# A helical minibinder against a PaaX-like C-terminal domain

The starting design was a 73-residue minibinder that laid helices 1 and 3 against its target, the transcriptional repressor PaaX-like C-terminal domain-containing protein from Candidatus Shapirobacteria. All structures and rankings here were predicted by a model, and none was measured in an experiment.

Target sequence: MRQEKFADEERLNDSILISSLGKDGTIGNQDLSDLLVNVYKLTDLNEKYKNYILTVKENKSTKEQLIFHYLNILGNDPQLPFPLLPEWWLGNTAFKHFYKISH

Starting design: MSYFEQVLYRFKAALKVLKELAKKKGIKNPKVSASLRSLQNALDDADDDDDDDDDIQEFNYYFKKALKELLKQ

Modelled complex:
């Protein structure tokens, strides 16, 4: 049996959390979304995207500053599927601004 | 566009920008070049293979490494 130290640990933690949710055999999208918000700290991540969007709209930053601002947030984003993200998620809006600025 | 294709699109866009910044700044640091090459290879391999969570972790790893080295410049 092969063991990979960090990958095995992460999978076990995620499996434990999902198993706890499914004890009664029913999981709604909102219940799963609330769990994922806590597990991945999506509120904190979303505040960073919100602040990025506000900084873009202020139009007081250089192009390079806006590019590095977004890239530093992206590197910590787990890239969860859109149906699993909460309705207030701003990551896609932030990306649209980044793409327009950089392309 | 599927979920994984959207992830690929974002990281490909980010990779393009990182390469342009490194070129503009004249950066010759082998750690930056190696990290950018590794991210490029990971994205290219993911286009040919099935989706999985290990690919996204690999994208984040090499992306963060390249960004960190570039910001030291």
């Amino acid at each position: 049996m092969r063991q990979e130290k960090f990958a095995d640990e992460e999978r076990l933690n995620d499996s434990i959390l999902i198993s706890s949710l499914g004890k009664d055999g029913t999981i709604g999208n909102q219940d799963l979304s609330d769990l994922l918000v806590n597990v991945y700290k999506l509120t904190d991540l979303n505040e960073k995207y919100k602040n990025y969007i506000l900084t873009v709209k202020e139009n007081k930053s250089t192009k390079e500053q806006l590019i590095f601002h977004y890239l530093n947030i992206l590197g910590n984003d787990p890239q969860l599927p859109f149906p699993l993200l909460p309705e207030w998620w701003l990551g896609n809006t932030a990306f649209k601004h980044f793409y327009k600025i950089s392309h | 566009m599927s979920y994984f294709e959207q992830v690929l699109y974002r990281f490909k866009a980010a990779l393009k920008v990182l390469k342009e910044l490194a070129k503009k700044k004249g950066i010759k640091n082998p750690k930056v070049s190696a990290s950018l090459r590794s991210l490029q290879n990971a994205l290219d391999d993911a286009d040919d293979d099935d989706d999985d969570d290990d690919d996204i972790q690999e994208f984040n790893y090499y992306f963060k490494k390249a960004l960190k080295e570039l910001l030291k410049q």

Helix 1 ran from the target's Gln79 loop, past the aromatic patch of Phe95, Phe98 and Tyr99, to a salt bridge with Glu64. Helix 3 lay along the target helix bearing Phe68, Leu71, Leu74 and Gly75, and also reached the loop. Each variant was built on the working design, the highest-ranked so far, and compared with it.

## Around the target's Gln79 loop and aromatic patch

Tyr3Trp ranked higher and became the working design. Near the start of helix 1, the tyrosine had contacted the target's Gln79, Leu80 and Pro81 and hydrogen-bonded to the Gln79 backbone. Tryptophan kept only Pro81. A broad indole may suit a proline ring, but the contacts alone did not explain the gain.

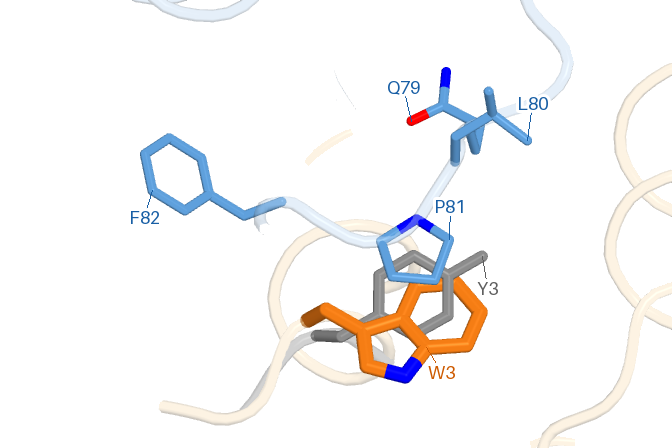
Tyr3Trp beside target Gln79, Leu80 and Pro81, with the old side chain gray, the new one orange and target residues blue. The close-ups each come from a single predicted structure, whose polar contacts are dashed; the text follows the consensus of the predictions, so the two can differ.

Tyr9Lys/Val17Ile ranked lower. Lysine still reached the target's Phe95 but gave up the tyrosine's packing and hydrogen bond with Tyr99. Further along helix 1, isoleucine kept target Ile67 and traded Phe98 for Ser102. Binder Arg10 gained a hydrogen bond to Asn92. Both edits lost an aromatic partner, so either could have been responsible.

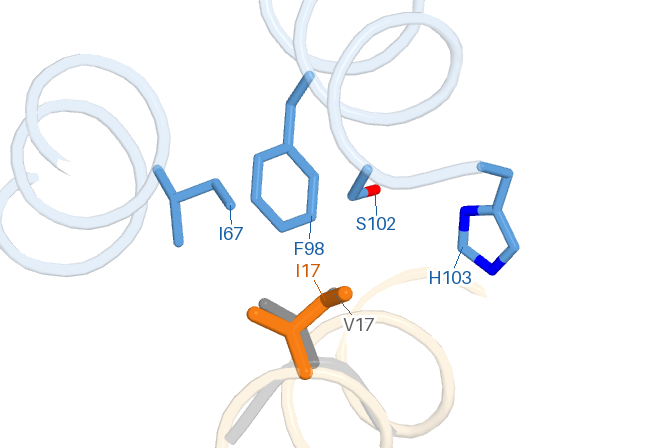
Val17Ile among target Ile67, Phe98 and Ser102.

Asn60Leu ranked higher and was carried forward alongside Trp3. On helix 3, asparagine had hydrogen-bonded to the backbone of target Asp77, whereas leucine rested against Gly75. Glycine leaves a shallow opening on a helix surface, and covering it with a nonpolar side chain was plausibly worth more than the polar contact.

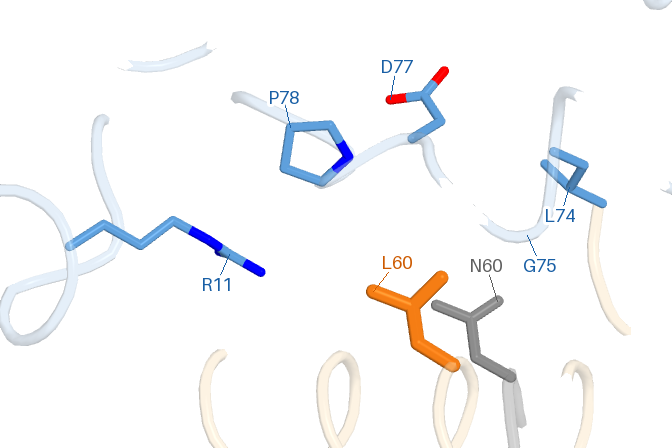
Asn60Leu near target Gly75 and Asp77.

## Along the face of helix 1

Ala14Val/Lys25Arg ranked lower than the working design. Valine pressed against target Leu74 and Phe98, which alanine had only grazed, and arginine kept the Glu64 salt bridge while adding Phe68. Binder Trp3 and Val7 reached Phe82, but Val7 and Ile56 left Gln79, and Leu18 left target Leu71. The added bulk may have shifted the binder, though neither edit was tested alone.

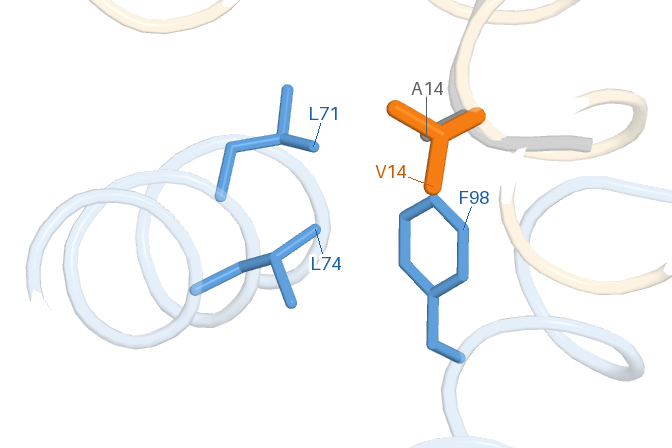
Ala14Val by target Leu71, Leu74 and Phe98, with the old binder laid onto the new pose.

Val7Leu/Glu20Asp ranked far lower. Leucine met target Gln79 as valine had, while the shorter aspartate lost a faint touch on Ser102. Binder Trp3 and Arg10 picked up Phe82, and Arg10 also met Asn92. However, Arg10 lost its hydrogen bond to Gln79, Ile56 left Gln79 and Leu60 left Gly75. Crowding at position 7 was one possible cause, inseparable here from the aspartate's effect.

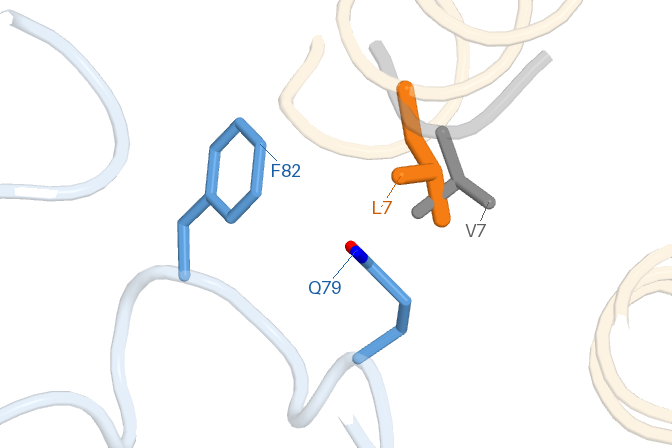
Val7Leu next to target Gln79 and Phe82.

Phe11Ile also ranked far lower. The phenyl ring had spanned target Leu74 and Gln79, and isoleucine held neither steadily. Binder Leu60 came off Gly75, while Arg10 gained Phe82. A shorter, branched side chain apparently could not fill the space between the target's helix and loop.

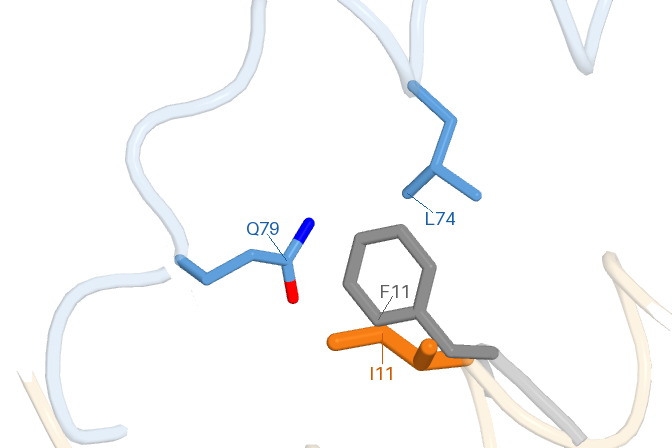
Phe11Ile between target Leu74 and Gln79.

Arg10Gln ranked lower. Glutamine preserved both the hydrogen bond to target Gln79 and the packing against Phe95, and binder Trp3 added Phe82. The contacts therefore offered no clear explanation, although arginine's length or charge may have mattered.

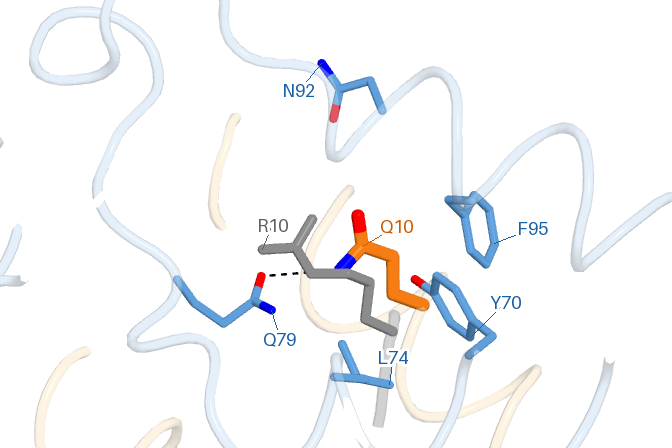
Arg10Gln with target Gln79, Asn92 and Phe95.

With Ala13Val, the design ranked far lower. Valine retained alanine's contacts with target Phe95 and Tyr99 and added Phe98, but binder Tyr9 lost Tyr99 entirely and Lys16 lost His103. Alanine probably let helix 1 lie close to the aromatic patch, where the branched valine acted as a wedge.

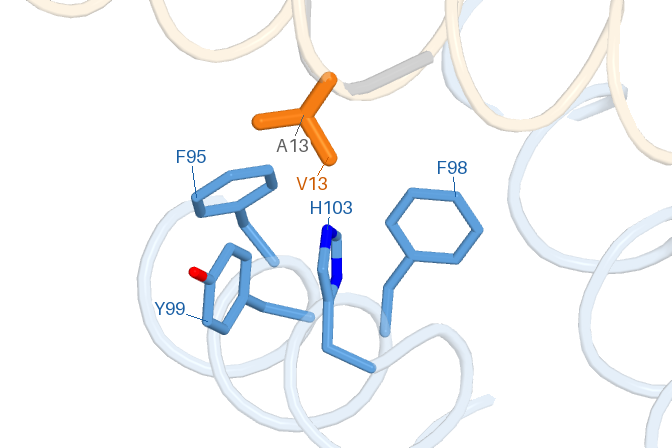
Ala13Val facing target Phe95, Phe98 and Tyr99.

Phe11Lys/Val17Ile ranked far lower, and the model could not place the binder reliably. The original residues had covered target Leu74 and Gln79, and Ile67 and Phe98, respectively. Ile17 had allowed a bound pose earlier, so suspicion fell mainly on the charge replacing the ring at position 11, though the pairing left this unproven.

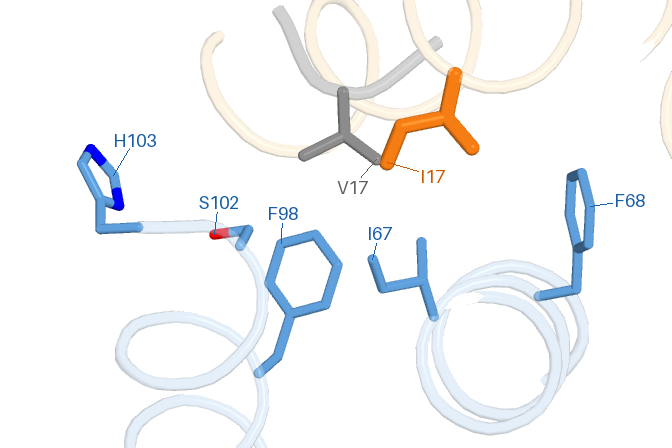
Val17Ile in the paired variant, with target Ile67, Phe68 and Phe98.

## The binder's acidic stretch and the central contacts

Asp51Glu left the ranking essentially unchanged, and the working design stayed as it was. The residue sat in the acidic loop before helix 3, where neither side chain made a lasting target contact. Lengthening it while keeping its charge had little to disturb.

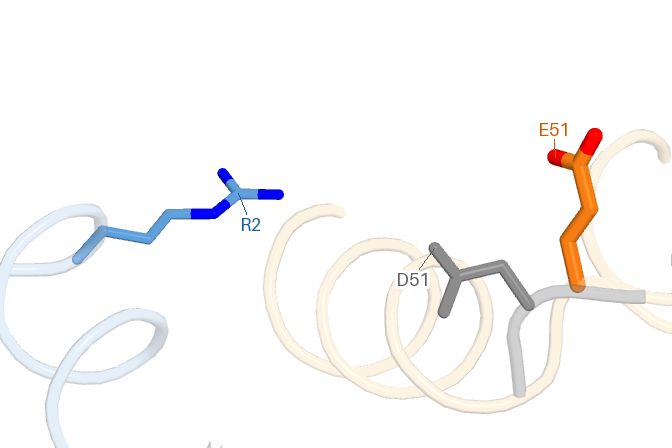
Asp51Glu shown with target Arg2.

Arg10Tyr ranked far lower and yielded no dependable bound pose. Arginine had combined a hydrogen bond to target Gln79 with packing on Phe95. Flexible glutamine had managed both, suggesting that a rigid ring fitted this space poorly, but there were no reliable contacts to confirm it.

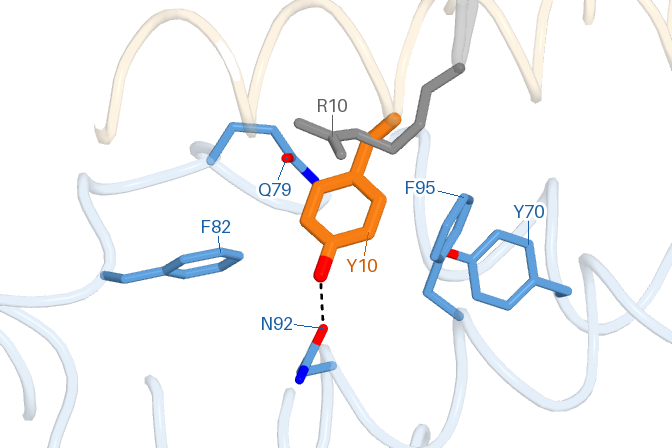
Arg10Tyr amid target Gln79, Phe82 and Phe95.

Leu67Met, on helix 3, ranked far lower despite being a conservative edit. Methionine kept the target's Phe68 and Leu71 but dropped Asn72, and binder Phe63 lost Leu74. Leucine's compact, forked shape may have seated the helix better than a flexible, unbranched chain.

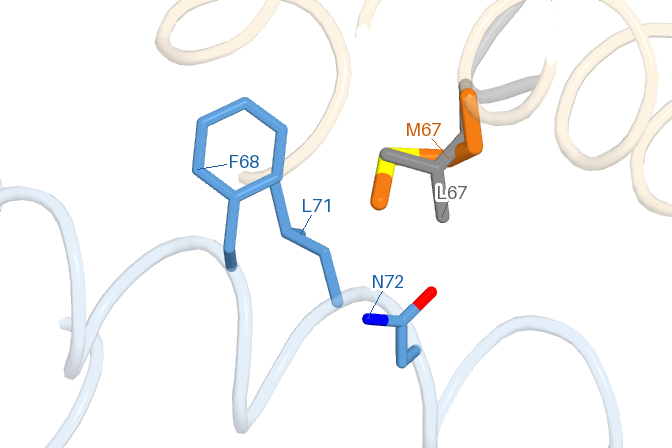
Leu67Met against target Phe68, Leu71 and Asn72.

Phe11Leu likewise ranked far lower. Unlike isoleucine, leucine still reached target Leu74 and Gln79. Yet the binder's Arg10 lost its Gln79 hydrogen bond, Leu18 left target Leu71 and Leu60 left Gly75, while Trp3 and Arg10 gained contacts around Phe82. The full phenyl ring seemed necessary to position both helices.

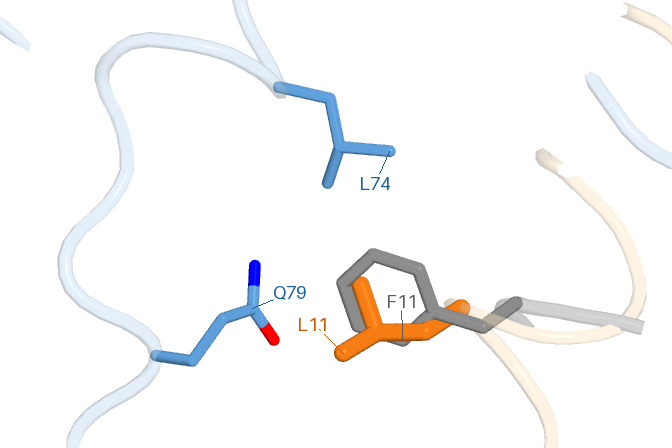
Phe11Leu alongside target Leu74 and Gln79.

Glu20Gln/Lys64Glu ranked lower. Position 20 on helix 1 still only brushed target Ser102, and position 64 on helix 3 still lay against Gly75. With contacts unchanged, the cause was unclear. The new negative charge near the target's Asp77 loop was a candidate, but this variant did not isolate it.

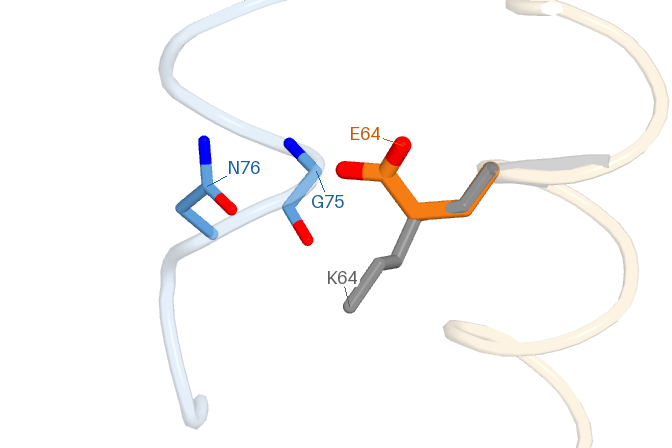
Lys64Glu beside target Gly75 and Asn76.

Asp50Glu ranked about level with the working design and was not kept. Like its neighbor in the acidic loop, this position had no persistent target contact before or after, consistent with tolerance of either acidic side chain.

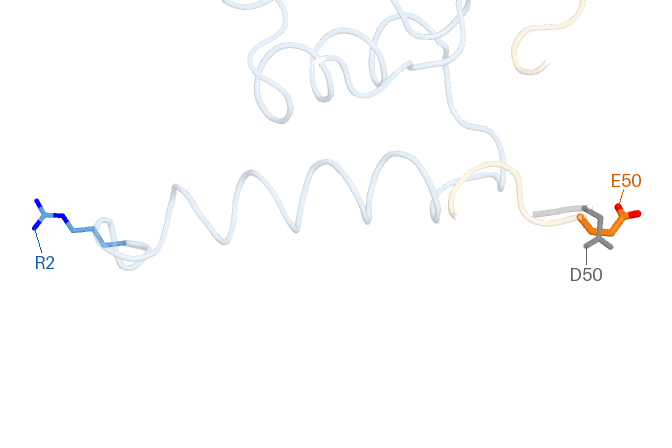
Asp50Glu shown with target Arg2.

## Along helix 3

Leu60Ala ranked lower. Leucine had covered target Gly75, which alanine scarcely reached. Together with the earlier asparagine comparison, this suggested that the position needed both nonpolar character and enough length to cross the gap.

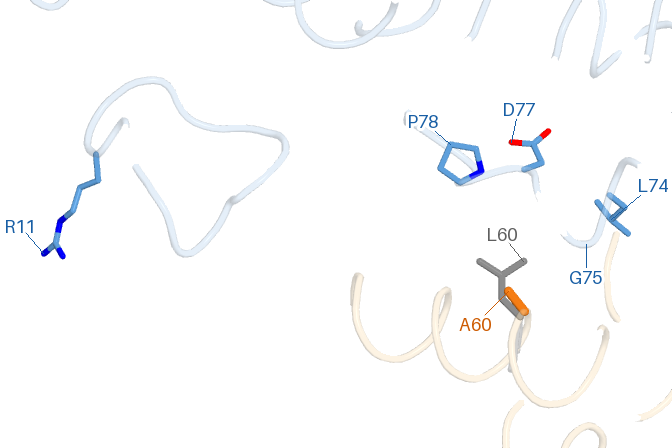
Leu60Ala near target Leu74, Gly75 and Asp77.

Asp52Phe ranked far lower, although neither residue made steady contact with the target. Elsewhere, binder Leu18 and Phe63 lost the target's Leu71 and Leu74, while Val17 gained Ser102 and Lys25 gained Phe68. Aspartate often stabilizes the beginning of a helix, so replacing it with a large hydrophobic group may have disturbed helix 3 and, indirectly, the interface.

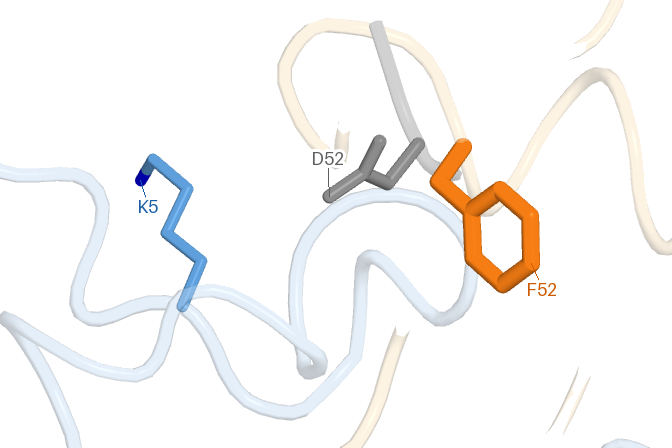
Asp52Phe shown with target Lys5.

Gln57Ala/Leu71Gln ranked higher and became the working design. Position 57 had no regular target partner in either form, and binder Gln71 leaned on target Phe68 just as leucine had. The contacts did not account for the gain. Alanine favors helices, and glutamine may suit a partly exposed helix end, but neither edit could be credited separately.

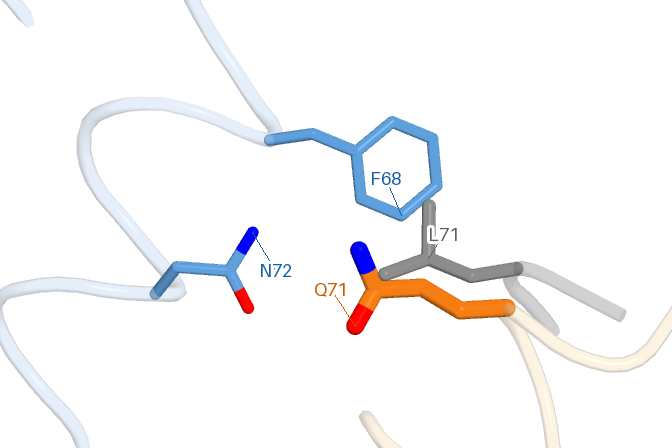
Binder Leu71Gln beside target Phe68 and Asn72.

Ile56Asn ranked lower. Isoleucine had packed against target Gln79, whereas asparagine only skimmed Pro78 and Gln79. Although glutamine has a polar tip, its methylene groups offer a packing surface, which isoleucine probably covered better.

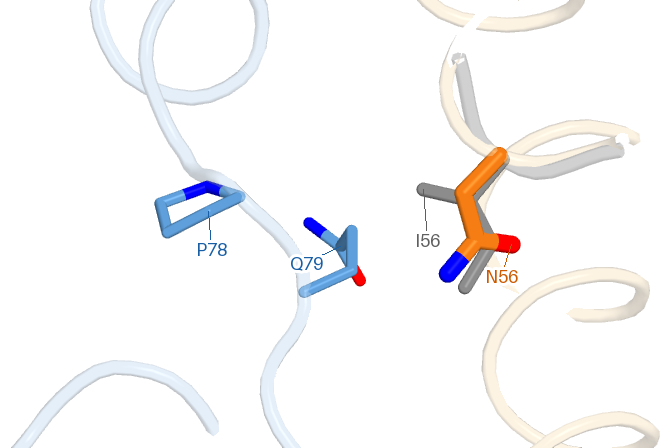
Ile56Asn next to target Pro78 and Gln79.

## The resulting interface

The best design overall carried Tyr3Trp/Gln57Ala/Asn60Leu/Leu71Gln. It ranked far higher than the start, and its interface was predicted with confidence.

Final design: MSWFEQVLYRFKAALKVLKELAKKKGIKNPKVSASLRSLQNALDDADDDDDDDDDIAEFLYYFKKALKELQKQ

In this model, Trp3 contacted target Leu80 and Pro81 and hydrogen-bonded to the Gln79 backbone, so the sparser contacts seen when it was introduced did not persist.

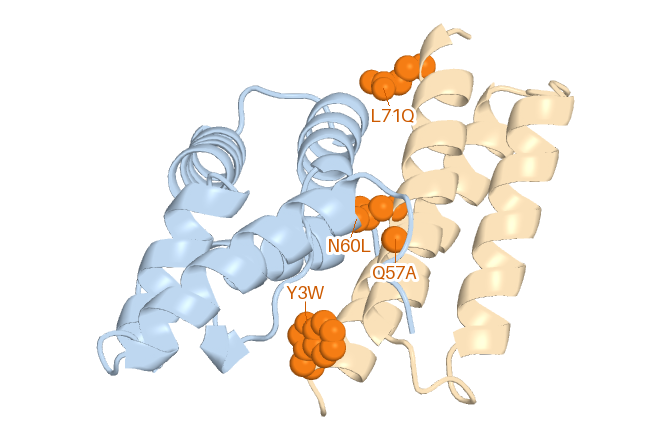
The final complex, with the target pale blue, the binder pale orange and side chains that differ from the start as orange spheres.

## What the target wants from a binder

The predictions favored a closely fitted, largely nonpolar face. At the target's Leu74 and Gln79, that meant phenylalanine at binder position 11, supported by Val7 and Ile56, with tryptophan at position 3 over Pro81. Arginine was preferred at position 10, linking Gln79 to Phe95. The aromatic patch favored a small alanine at position 13. Tyr9 and Val17 also served that patch, although they were changed only in paired edits.

On helix 3, the predictions favored leucine at position 60 over target Gly75, and leucine at 67 against the target's Phe68, Leu71 and Asn72. Binder Leu18, Leu21, Phe63 and Leu70 completed the nonpolar face without being varied, and Lys25 paired with Glu64 at its edge. Ala57 and Gln71 were favored as a pair.

The edits to avoid were smaller aliphatic residues at position 11, added bulk at 13, tyrosine at 10, methionine at 67, short side chains at 56 and 60, and phenylalanine in place of Asp52. Extra contacts were a poor guide on their own, since every variant that newly reached target Phe82 ranked lower. The predictions generally favored keeping both helices seated on the target's Leu71, Leu74, Gly75 and Gln79.